Fitting an antibody to a DUF4339 domain-containing protein

A tryptophan near the N-terminus marks the site addressed here on a DUF4339 domain-containing protein from an Erysipelotrichaceae bacterium. The site also includes loops and helices that mix nonpolar and acidic side chains. Every structure and outcome below is computed, and none is confirmed by experiment.

Target: MDKVWYYMKSDRQKFGPFSDDELVGLIRNGILEGKDFIWMPDLEGWLRIEDTIYSVFIAEEERTEE

Starting antibody Fv: VH: QVQLVESGGGVVQPGRSLRLSCASSGFTFSSYNMHWVRQPPGKGLEWVAFINVDGSRKYYSDSVKGRFTISRDNSKNTVYLQMNSLRAEDTALYYCARESDDEELSNAFEYWGQGTLVTVSS VL: EIVLTQSPSSLSASVQDRVTITCRASQVVLNYVAWFQQKPGKAPKLLIYAADRLQSGVPSRFRGSGSGTDFTLTISSLQPEDFATYYCQQVMLKKRTFGGGTKVDIK

A model of the two together, with the target as the first chain:
Amino acid sequence: MDKVWYYMKSDRQKFGPFSDDELVGLIRNGILEGKDFIWMPDLEGWLRIEDTIYSVFIAEEERTEE
Amino acid sequence: QVQLVESGGGVVQPGRSLRLSCASSGFTFSSYNMHWVRQPPGKGLEWVAFINVDGSRKYYSDSVKGRFTISRDNSKNTVYLQMNSLRAEDTALYYCARESDDEELSNAFEYWGQGTLVTVSS
Amino acid sequence: EIVLTQSPSSLSASVQDRVTITCRASQVVLNYVAWFQQKPGKAPKLLIYAADRLQSGVPSRFRGSGSGTDFTLTISSLQPEDFATYYCQQVMLKKRTFGGGTKVDIK
Repeated sequence: MDKVWYYMKSDRQKFGPFSDDELVGLIRNGILEGKDFIWMPDLEGWLRIEDTIYSVFIAEEERTEE
Repeated sequence: QVQLVESGGGVVQPGRSLRLSCASSGFTFSSYNMHWVRQPPGKGLEWVAFINVDGSRKYYSDSVKGRFTISRDNSKNTVYLQMNSLRAEDTALYYCARESDDEELSNAFEYWGQGTLVTVSS
Repeated sequence: EIVLTQSPSSLSASVQDRVTITCRASQVVLNYVAWFQQKPGKAPKLLIYAADRLQSGVPSRFRGSGSGTDFTLTISSLQPEDFATYYCQQVMLKKRTFGGGTKVDIK
């Protein structure tokens, strides 16, 4: 519900804010990938999606490339 | 019935190595991420290591990184912990735990083994 | 790393008491907190997931609450089988962390 998430891809440009559902949708649709970063207020730094619980939404094909 | 059984613990001197095993049954092992958690005698729980379903992702606590290696053999339904350069502070009961594959459970540790004791002493 | 600070570290209580245990995270974890019960000589048992969801087979006297950084486990009417040590865990990161534990003893 609340829009708190920001993401950053390899170009280091920041986008947001997004809700949890919007973030999940971006991951499921392949717009965001496991090596992309997310952050919200009160986190000390950016987190790779693959290092978080949101990794469960990453498409299977993307998971096997590495 | 889900079952996890750890083995390979024992008494060793500092600087030596041990390999722990966690044999599983009662579920599709290859569908689950697995963890090691340890508990020093009389102390709290400390997460140690993570391995995903195919072994492509591994994470370690800072206290063991570089010394311990988690691995799995999905054909044997077994997860392993190779512990090198053991220290006195590694003395603990070592549990394996199965991460839920259900999004509603938020990847909680539903099932744990009984643990295997590792004692590192001079 | 996300550090979890539990309080109190121990408490004494009587059967039918209301018991409250707190867990504070050093960074925001939303609702990605689990609670475990551990009895001496036994493996931990999952009680609560997603901060406030009761695991199957866990009595309804257990209640989890909180979000963000501050979380609470409440036992509404303590029973003899509830004397144990309780741990919170953050599950937002694959690198999990546990709180230090809260031992609940018989008064």

Numbering is sequential along each chain. Antibody residues carry VH or VL, and unlabelled residues belong to the target. Each mutant is built on and compared with the baseline, the best design so far.

Would VL Y32N with VL L93A hurt binding? Yes, it is predicted to hurt badly. In the baseline, VL Tyr32 lies against Ile53 and Tyr54 and hydrogen-bonds to the latter, while VL Leu93 meets Leu47. Smaller residues plausibly leave this surface uncovered, but the mutant cannot be placed reliably on the target.

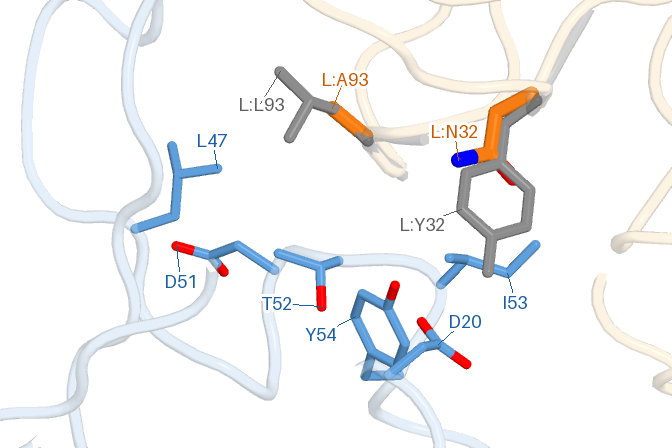
VL Y32N and L93A on the earlier pose, with old side chains gray, new ones orange and target residues, including Leu47, Ile53 and Tyr54, blue. The close-ups each come from a single predicted structure, whose polar contacts are dashed; the text goes by what most predictions agree on, which may be fewer bonds.

Should VH S30N with VL Y32S bind worse than the baseline? Yes, far worse by prediction, with no dependable placement. VH Ser30 has no stable contact to lose, so suspicion falls on removing the VL Tyr32 ring from Ile53 and Tyr54.

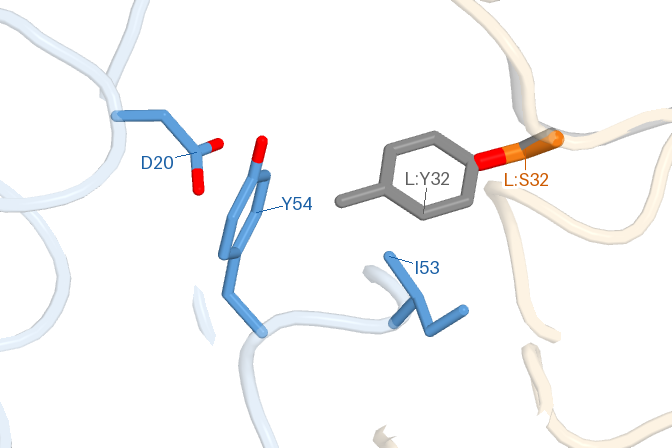
VL Y32S on the earlier pose, with Ile53 and Tyr54.

Where does VH R57Y with VH S106N stand? Far behind the baseline in predicted binding. VH Arg57 forms a salt bridge with Glu50, which neutral tyrosine cannot replace, while VH Ser106 only grazes Ile53. The lost charge may matter, though the mutant's pose is uncertain.

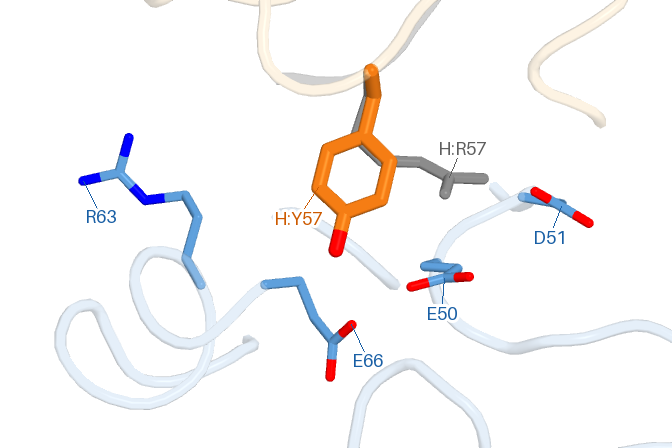
VH R57Y on the earlier pose, with Glu50 and Asp51.

Does VH R57E with VL V28A favour or disfavour binding? It strongly disfavours modelled binding, and no trustworthy pose emerges. Glutamate would face Glu50 with a like charge, and alanine would shrink the side chain with which VL Val28 meets Met40, Asp42 and Leu43. Either could contribute.

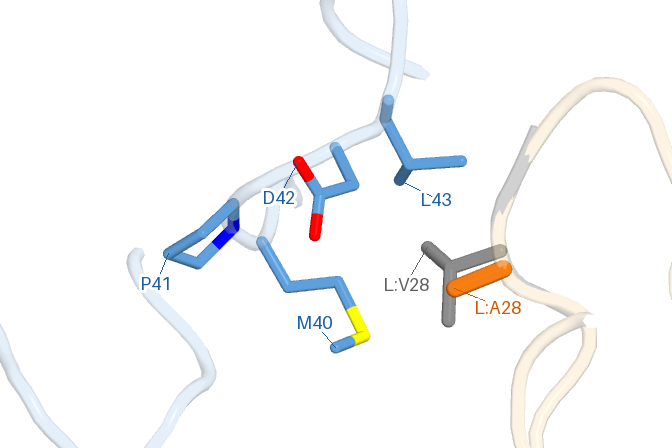
VL V28A on the earlier pose, with Met40, Asp42 and Leu43.

Can VL L93H with VL K94R out-bind the baseline? No, it is predicted to fall far short. Histidine puts a more polar group where leucine meets Leu47. Arginine keeps the charge of VL Lys94 but may fit differently against Asp51 and Ser55. The new contacts are unresolved.

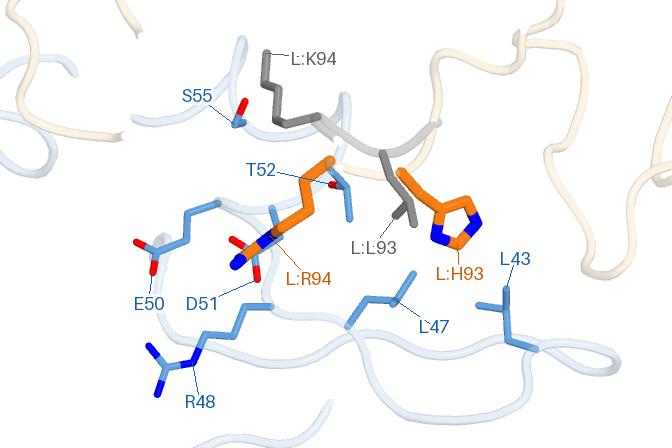
VL L93H and K94R on the earlier pose, with Leu47, Asp51 and Ser55.

Does VH E103F with VL Q27I make the antibody stick better? No, computed binding is much worse, and the pose is unreliable. Nonpolar side chains cannot supply the salt bridge from VH Glu103 to Arg28 or the hydrogen bonds from VL Gln27 to Glu44, which may explain the drop.

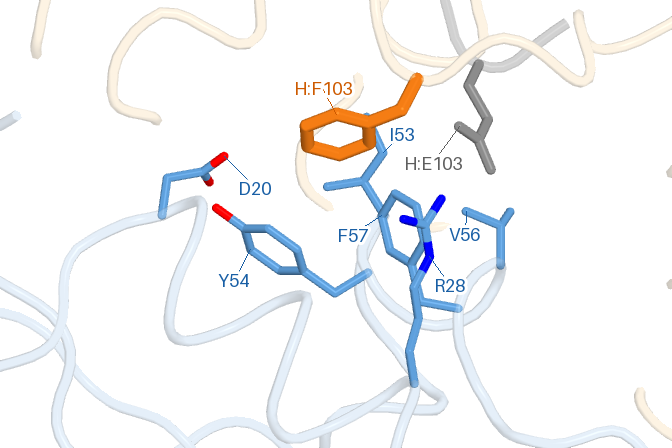
VH E103F with Arg28 and Phe57.

Would VH S106V with VL M92L weaken binding? Yes, a large loss is predicted. VH Ser106 merely brushes Ile53, and VL Met92 hydrogen-bonds to it backbone to backbone, as leucine also could. These contacts do not explain the loss, and the mutant has no reliable placement.

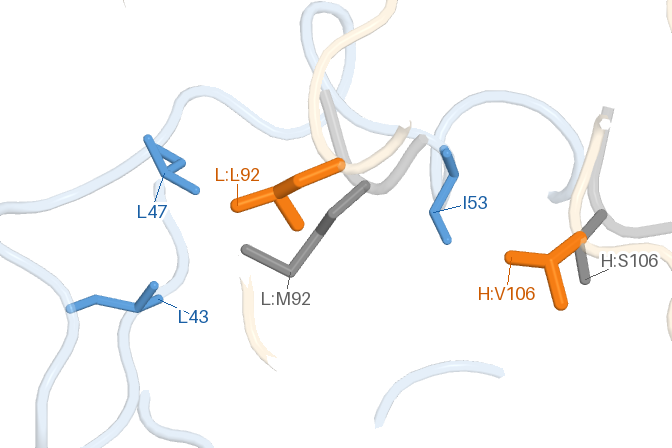
VL M92L and VH S106V with Leu43, Leu47 and Ile53.

Should VL L30F with VL Y32D bind less well than the baseline? Yes, it is expected to do far worse, and its pose is unsettled. Phenylalanine may crowd Trp5 and Met40, where VL Leu30 rests, while aspartate swaps the ring beside Ile53 and Tyr54 for a charge. The starting design remains the baseline.

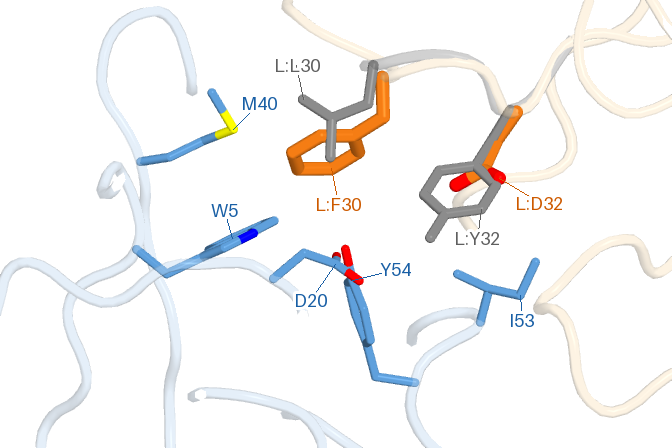
VL L30F and Y32D on the earlier pose, with Trp5, Met40, Ile53 and Tyr54.

Where does VH N107Y with VL M92L stand? Ahead in predicted binding, so both mutations enter the baseline. VH Tyr107 keeps the asparagine's contact with Ile53 and also reaches Val56. VL Leu92 retains the backbone bond to Ile53 and adds Trp5, although VL Lys94 loses its hydrogen bond to Ser55. Since VL M92L fares badly alongside VH S106V, its partner matters, and the tyrosine's wider nonpolar contact is a plausible benefit.

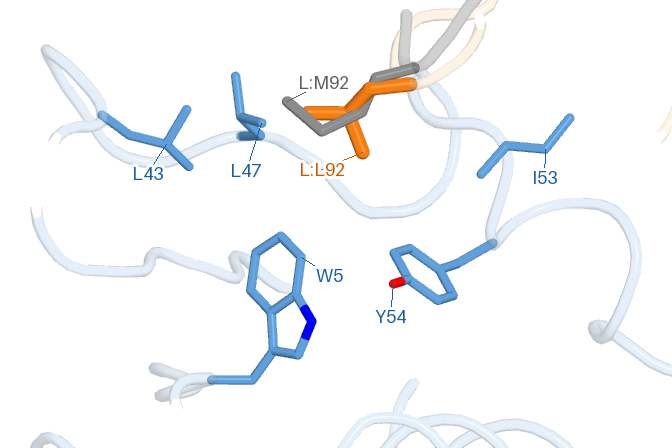
VL M92L with Trp5, Leu47 and Ile53.

Does VH N52R with VL K94I favour or disfavour binding? It favours modelled binding, and both mutations are kept. VH Asn52 has no lasting contact, but the longer arginine lies against Val56, forms a salt bridge with Glu60 and hydrogen-bonds to the backbone of Ser55, Val56 and Ile58. VL Ile94 preserves the backbone bond to Asp51 and trades contact with Thr52 for nonpolar Ile53.

The pose also shifts, bringing VH Phe50 onto Val56 and VH Tyr107 onto Phe57. The gains apparently outweigh the costs: VH Tyr59 leaves Asp51, and VH Glu103 parts from Arg28 to sit near like-charged Asp21.

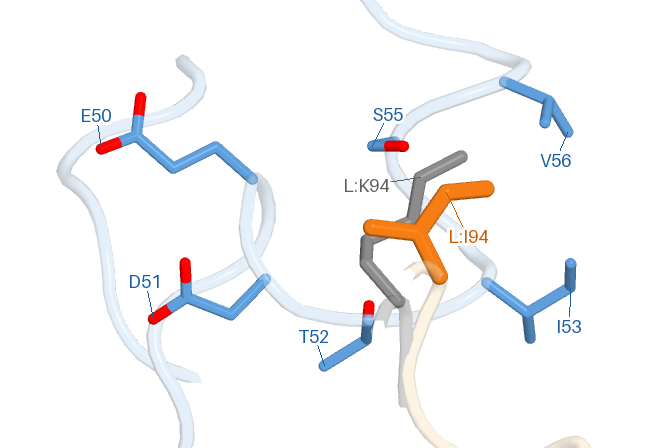
VL K94I with Asp51, Thr52 and Ile53.

Can VL L30G with VL L93F out-bind this baseline? No, it is predicted to fall short. VL Leu93 now only skims the target, and phenylalanine reaches Leu47. Glycine, however, gives up nearly all the contact of VL Leu30 with Trp5, Met40 and Leu43, and VL Asn31 loses its hydrogen bond to Lys3. VL Tyr32 and VL Leu92 pick up Trp5, apparently without making up the difference.

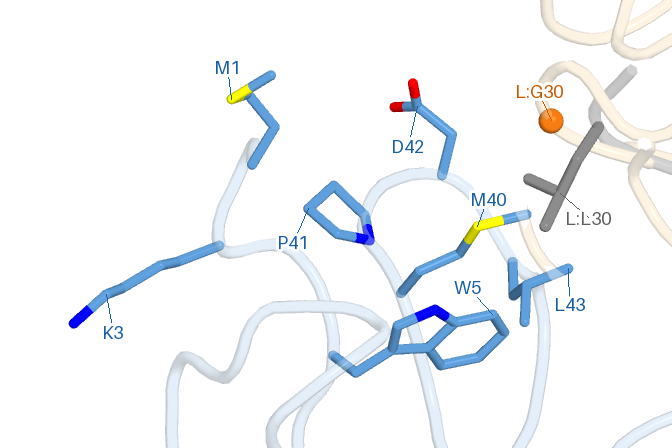
VL L30G with Trp5, Met40 and Leu43.

Does VL L92I with VL L93V improve the antibody's hold? No, computed binding worsens. VL Ile92 keeps the backbone bond to Ile53 but exchanges Leu47 for Trp5, and VL Val93 makes only glancing contacts. The pose moves, restoring VH Tyr59 to Asp51 but breaking the bonds from VH Arg52 to the Val56 and Ile58 backbone. Side chains that branch next to the backbone may reach Leu47 poorly.

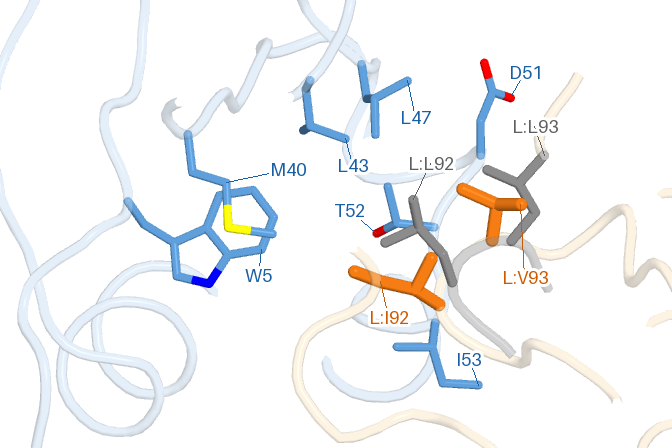
VL L92I and L93V with Trp5, Leu47 and Ile53.

Would VL V28L with VL Y32F hurt binding? Yes, severely, according to the prediction. VL Leu28 meets Met40 in place of Asp42, Leu43 and Glu44. VL Phe32 lies against Ile53 and Tyr54, but loses Lys3 and lacks the hydroxyl to bond with Tyr54. The pose shifts, and VH Arg52 again loses backbone bonds. Even conservative mutations can seemingly disturb distant contacts.

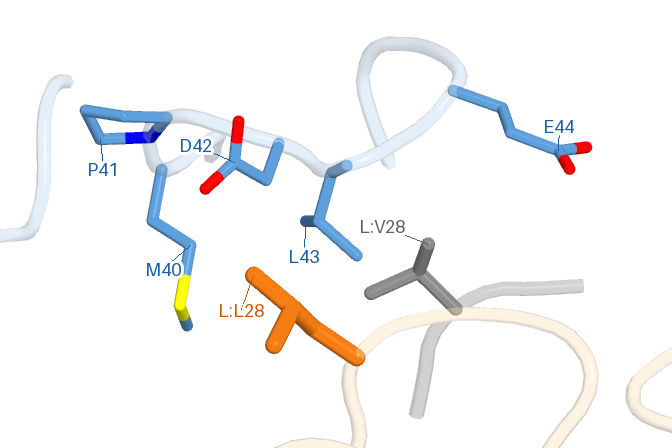
VL V28L with Met40, Asp42, Leu43 and Glu44.

Should VH E103V with VL N31Y bind worse than the baseline? Yes, it is expected to be far worse. Valine removes the like charge near Asp21 but scarcely reaches Phe57. VL Tyr31 loses the asparagine's contact with Met1 and hydrogen bond to Lys3, and VL Tyr32 also leaves Lys3. Releasing the target's N-terminus may cost more than relieving the repulsion gains.

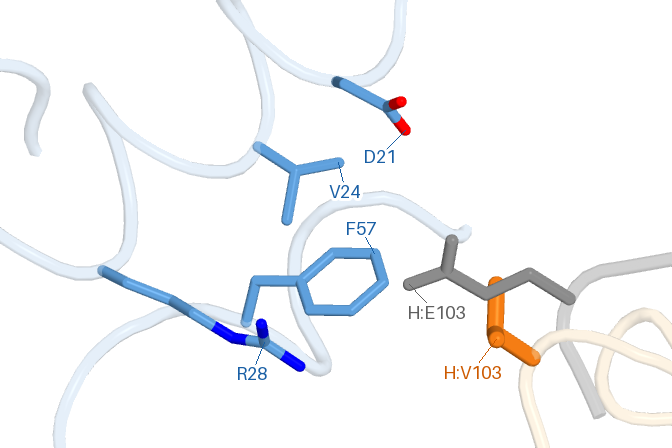
VH E103V with Asp21, Arg28 and Phe57.

Where does VH D102V with VL L93F stand? Ahead in predicted binding, and it becomes the baseline. VH Val102 replaces an unengaged aspartate and settles against Val56 and Phe57, while VL Phe93 reaches Leu47. VH Glu103 leaves Asp21 and regains its salt bridge with Arg28, though VH Arg52 loses its bond to Val56. Added nonpolar contact and better charge pairing probably both help. The result also points to VL L30G as the likely problem in the earlier VL L93F mutant.

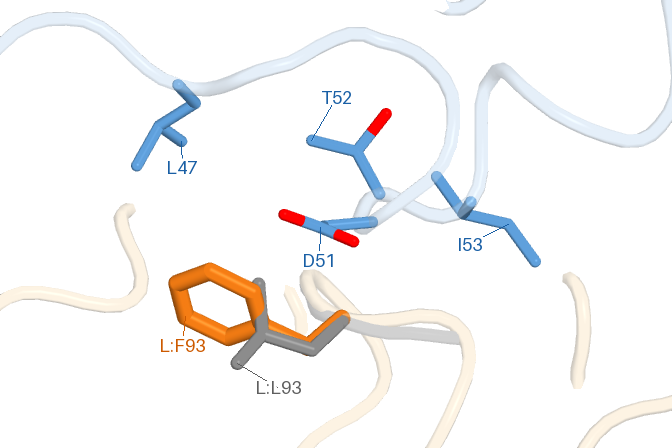
VL L93F with Leu47, Asp51, Thr52 and Ile53.

Does VH L105Y with VL L92V favour or disfavour binding? It disfavours modelled binding. VH Tyr105 gains a contact with Phe57 that leucine lacks, but the shorter VL Val92 loses Leu47 and keeps only its backbone bond to Ile53. This echoes VL L92I, though neither is tested alone.

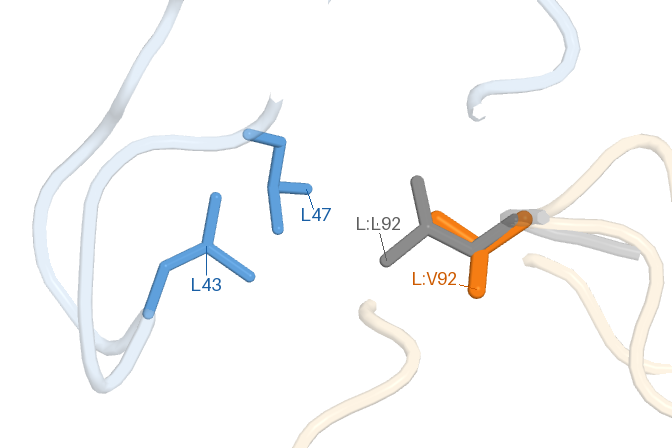
VL L92V with Leu43 and Leu47.

Can VH V102S with VL F93N out-bind the baseline? No, it is predicted to fall short. These polar side chains give up Val56, Phe57 and Leu47, and the salt bridge from VH Glu103 to Arg28 disappears. That supports the value of nonpolar contact here without separating the two positions.

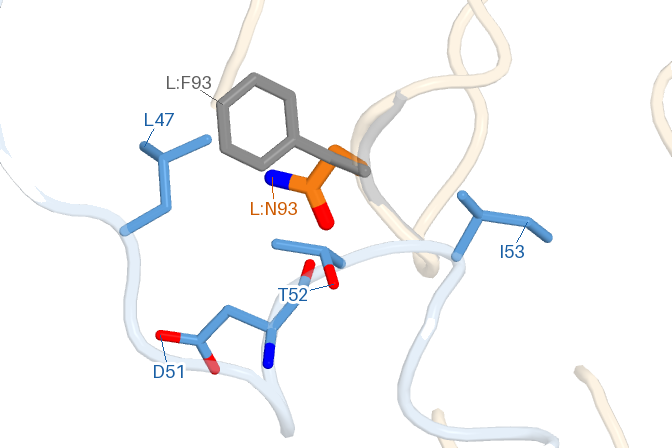
VL F93N with Leu47, Asp51, Thr52 and Ile53.

The best design carries VH N52R, D102V and N107Y with VL M92L, L93F and K94I. Its interface is modelled with confidence, and it is predicted to bind far better than the start.

Final design: VH: QVQLVESGGGVVQPGRSLRLSCASSGFTFSSYNMHWVRQPPGKGLEWVAFIRVDGSRKYYSDSVKGRFTISRDNSKNTVYLQMNSLRAEDTALYYCARESDVEELSYAFEYWGQGTLVTVSS VL: EIVLTQSPSSLSASVQDRVTITCRASQVVLNYVAWFQQKPGKAPKLLIYAADRLQSGVPSRFRGSGSGTDFTLTISSLQPEDFATYYCQQVLFIKRTFGGGTKVDIK

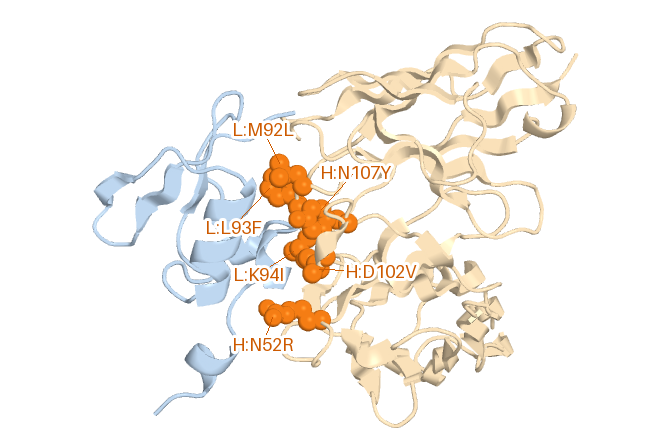
The final complex, with the target pale blue, the antibody pale orange and side chains that differ from the start as orange spheres.

The predictions favour nonpolar cover for Ile53, Val56 and Phe57, supplied by VH Phe50, VH Val102, VH Tyr107 and VL Ile94. They also favour side chains long enough to reach Leu47, as VL Leu92 and VL Phe93 do, along with VL Leu30 against Trp5 and Met40 and a compact VL Val28 beside Leu43.

Around these contacts, they favour matched polar partners: VH Arg52 and VH Arg57 toward the acidic Glu60 and Glu50, VH Glu103 toward Arg28, VL Asn31 toward Lys3, and VL Tyr32, with both ring and hydroxyl, toward Tyr54. Backbone bonds from VL positions 92 and 94 to Ile53 and Asp51 persist in every baseline.

Because the mutations come in pairs, these preferences remain inferences. Within that limit, the predictions argue against replacing VL Tyr32, removing the positive charge at VH 57, stripping the side chain from VL 30, using valine or isoleucine at VL 92, and putting polar residues at VH 102 and VL 93.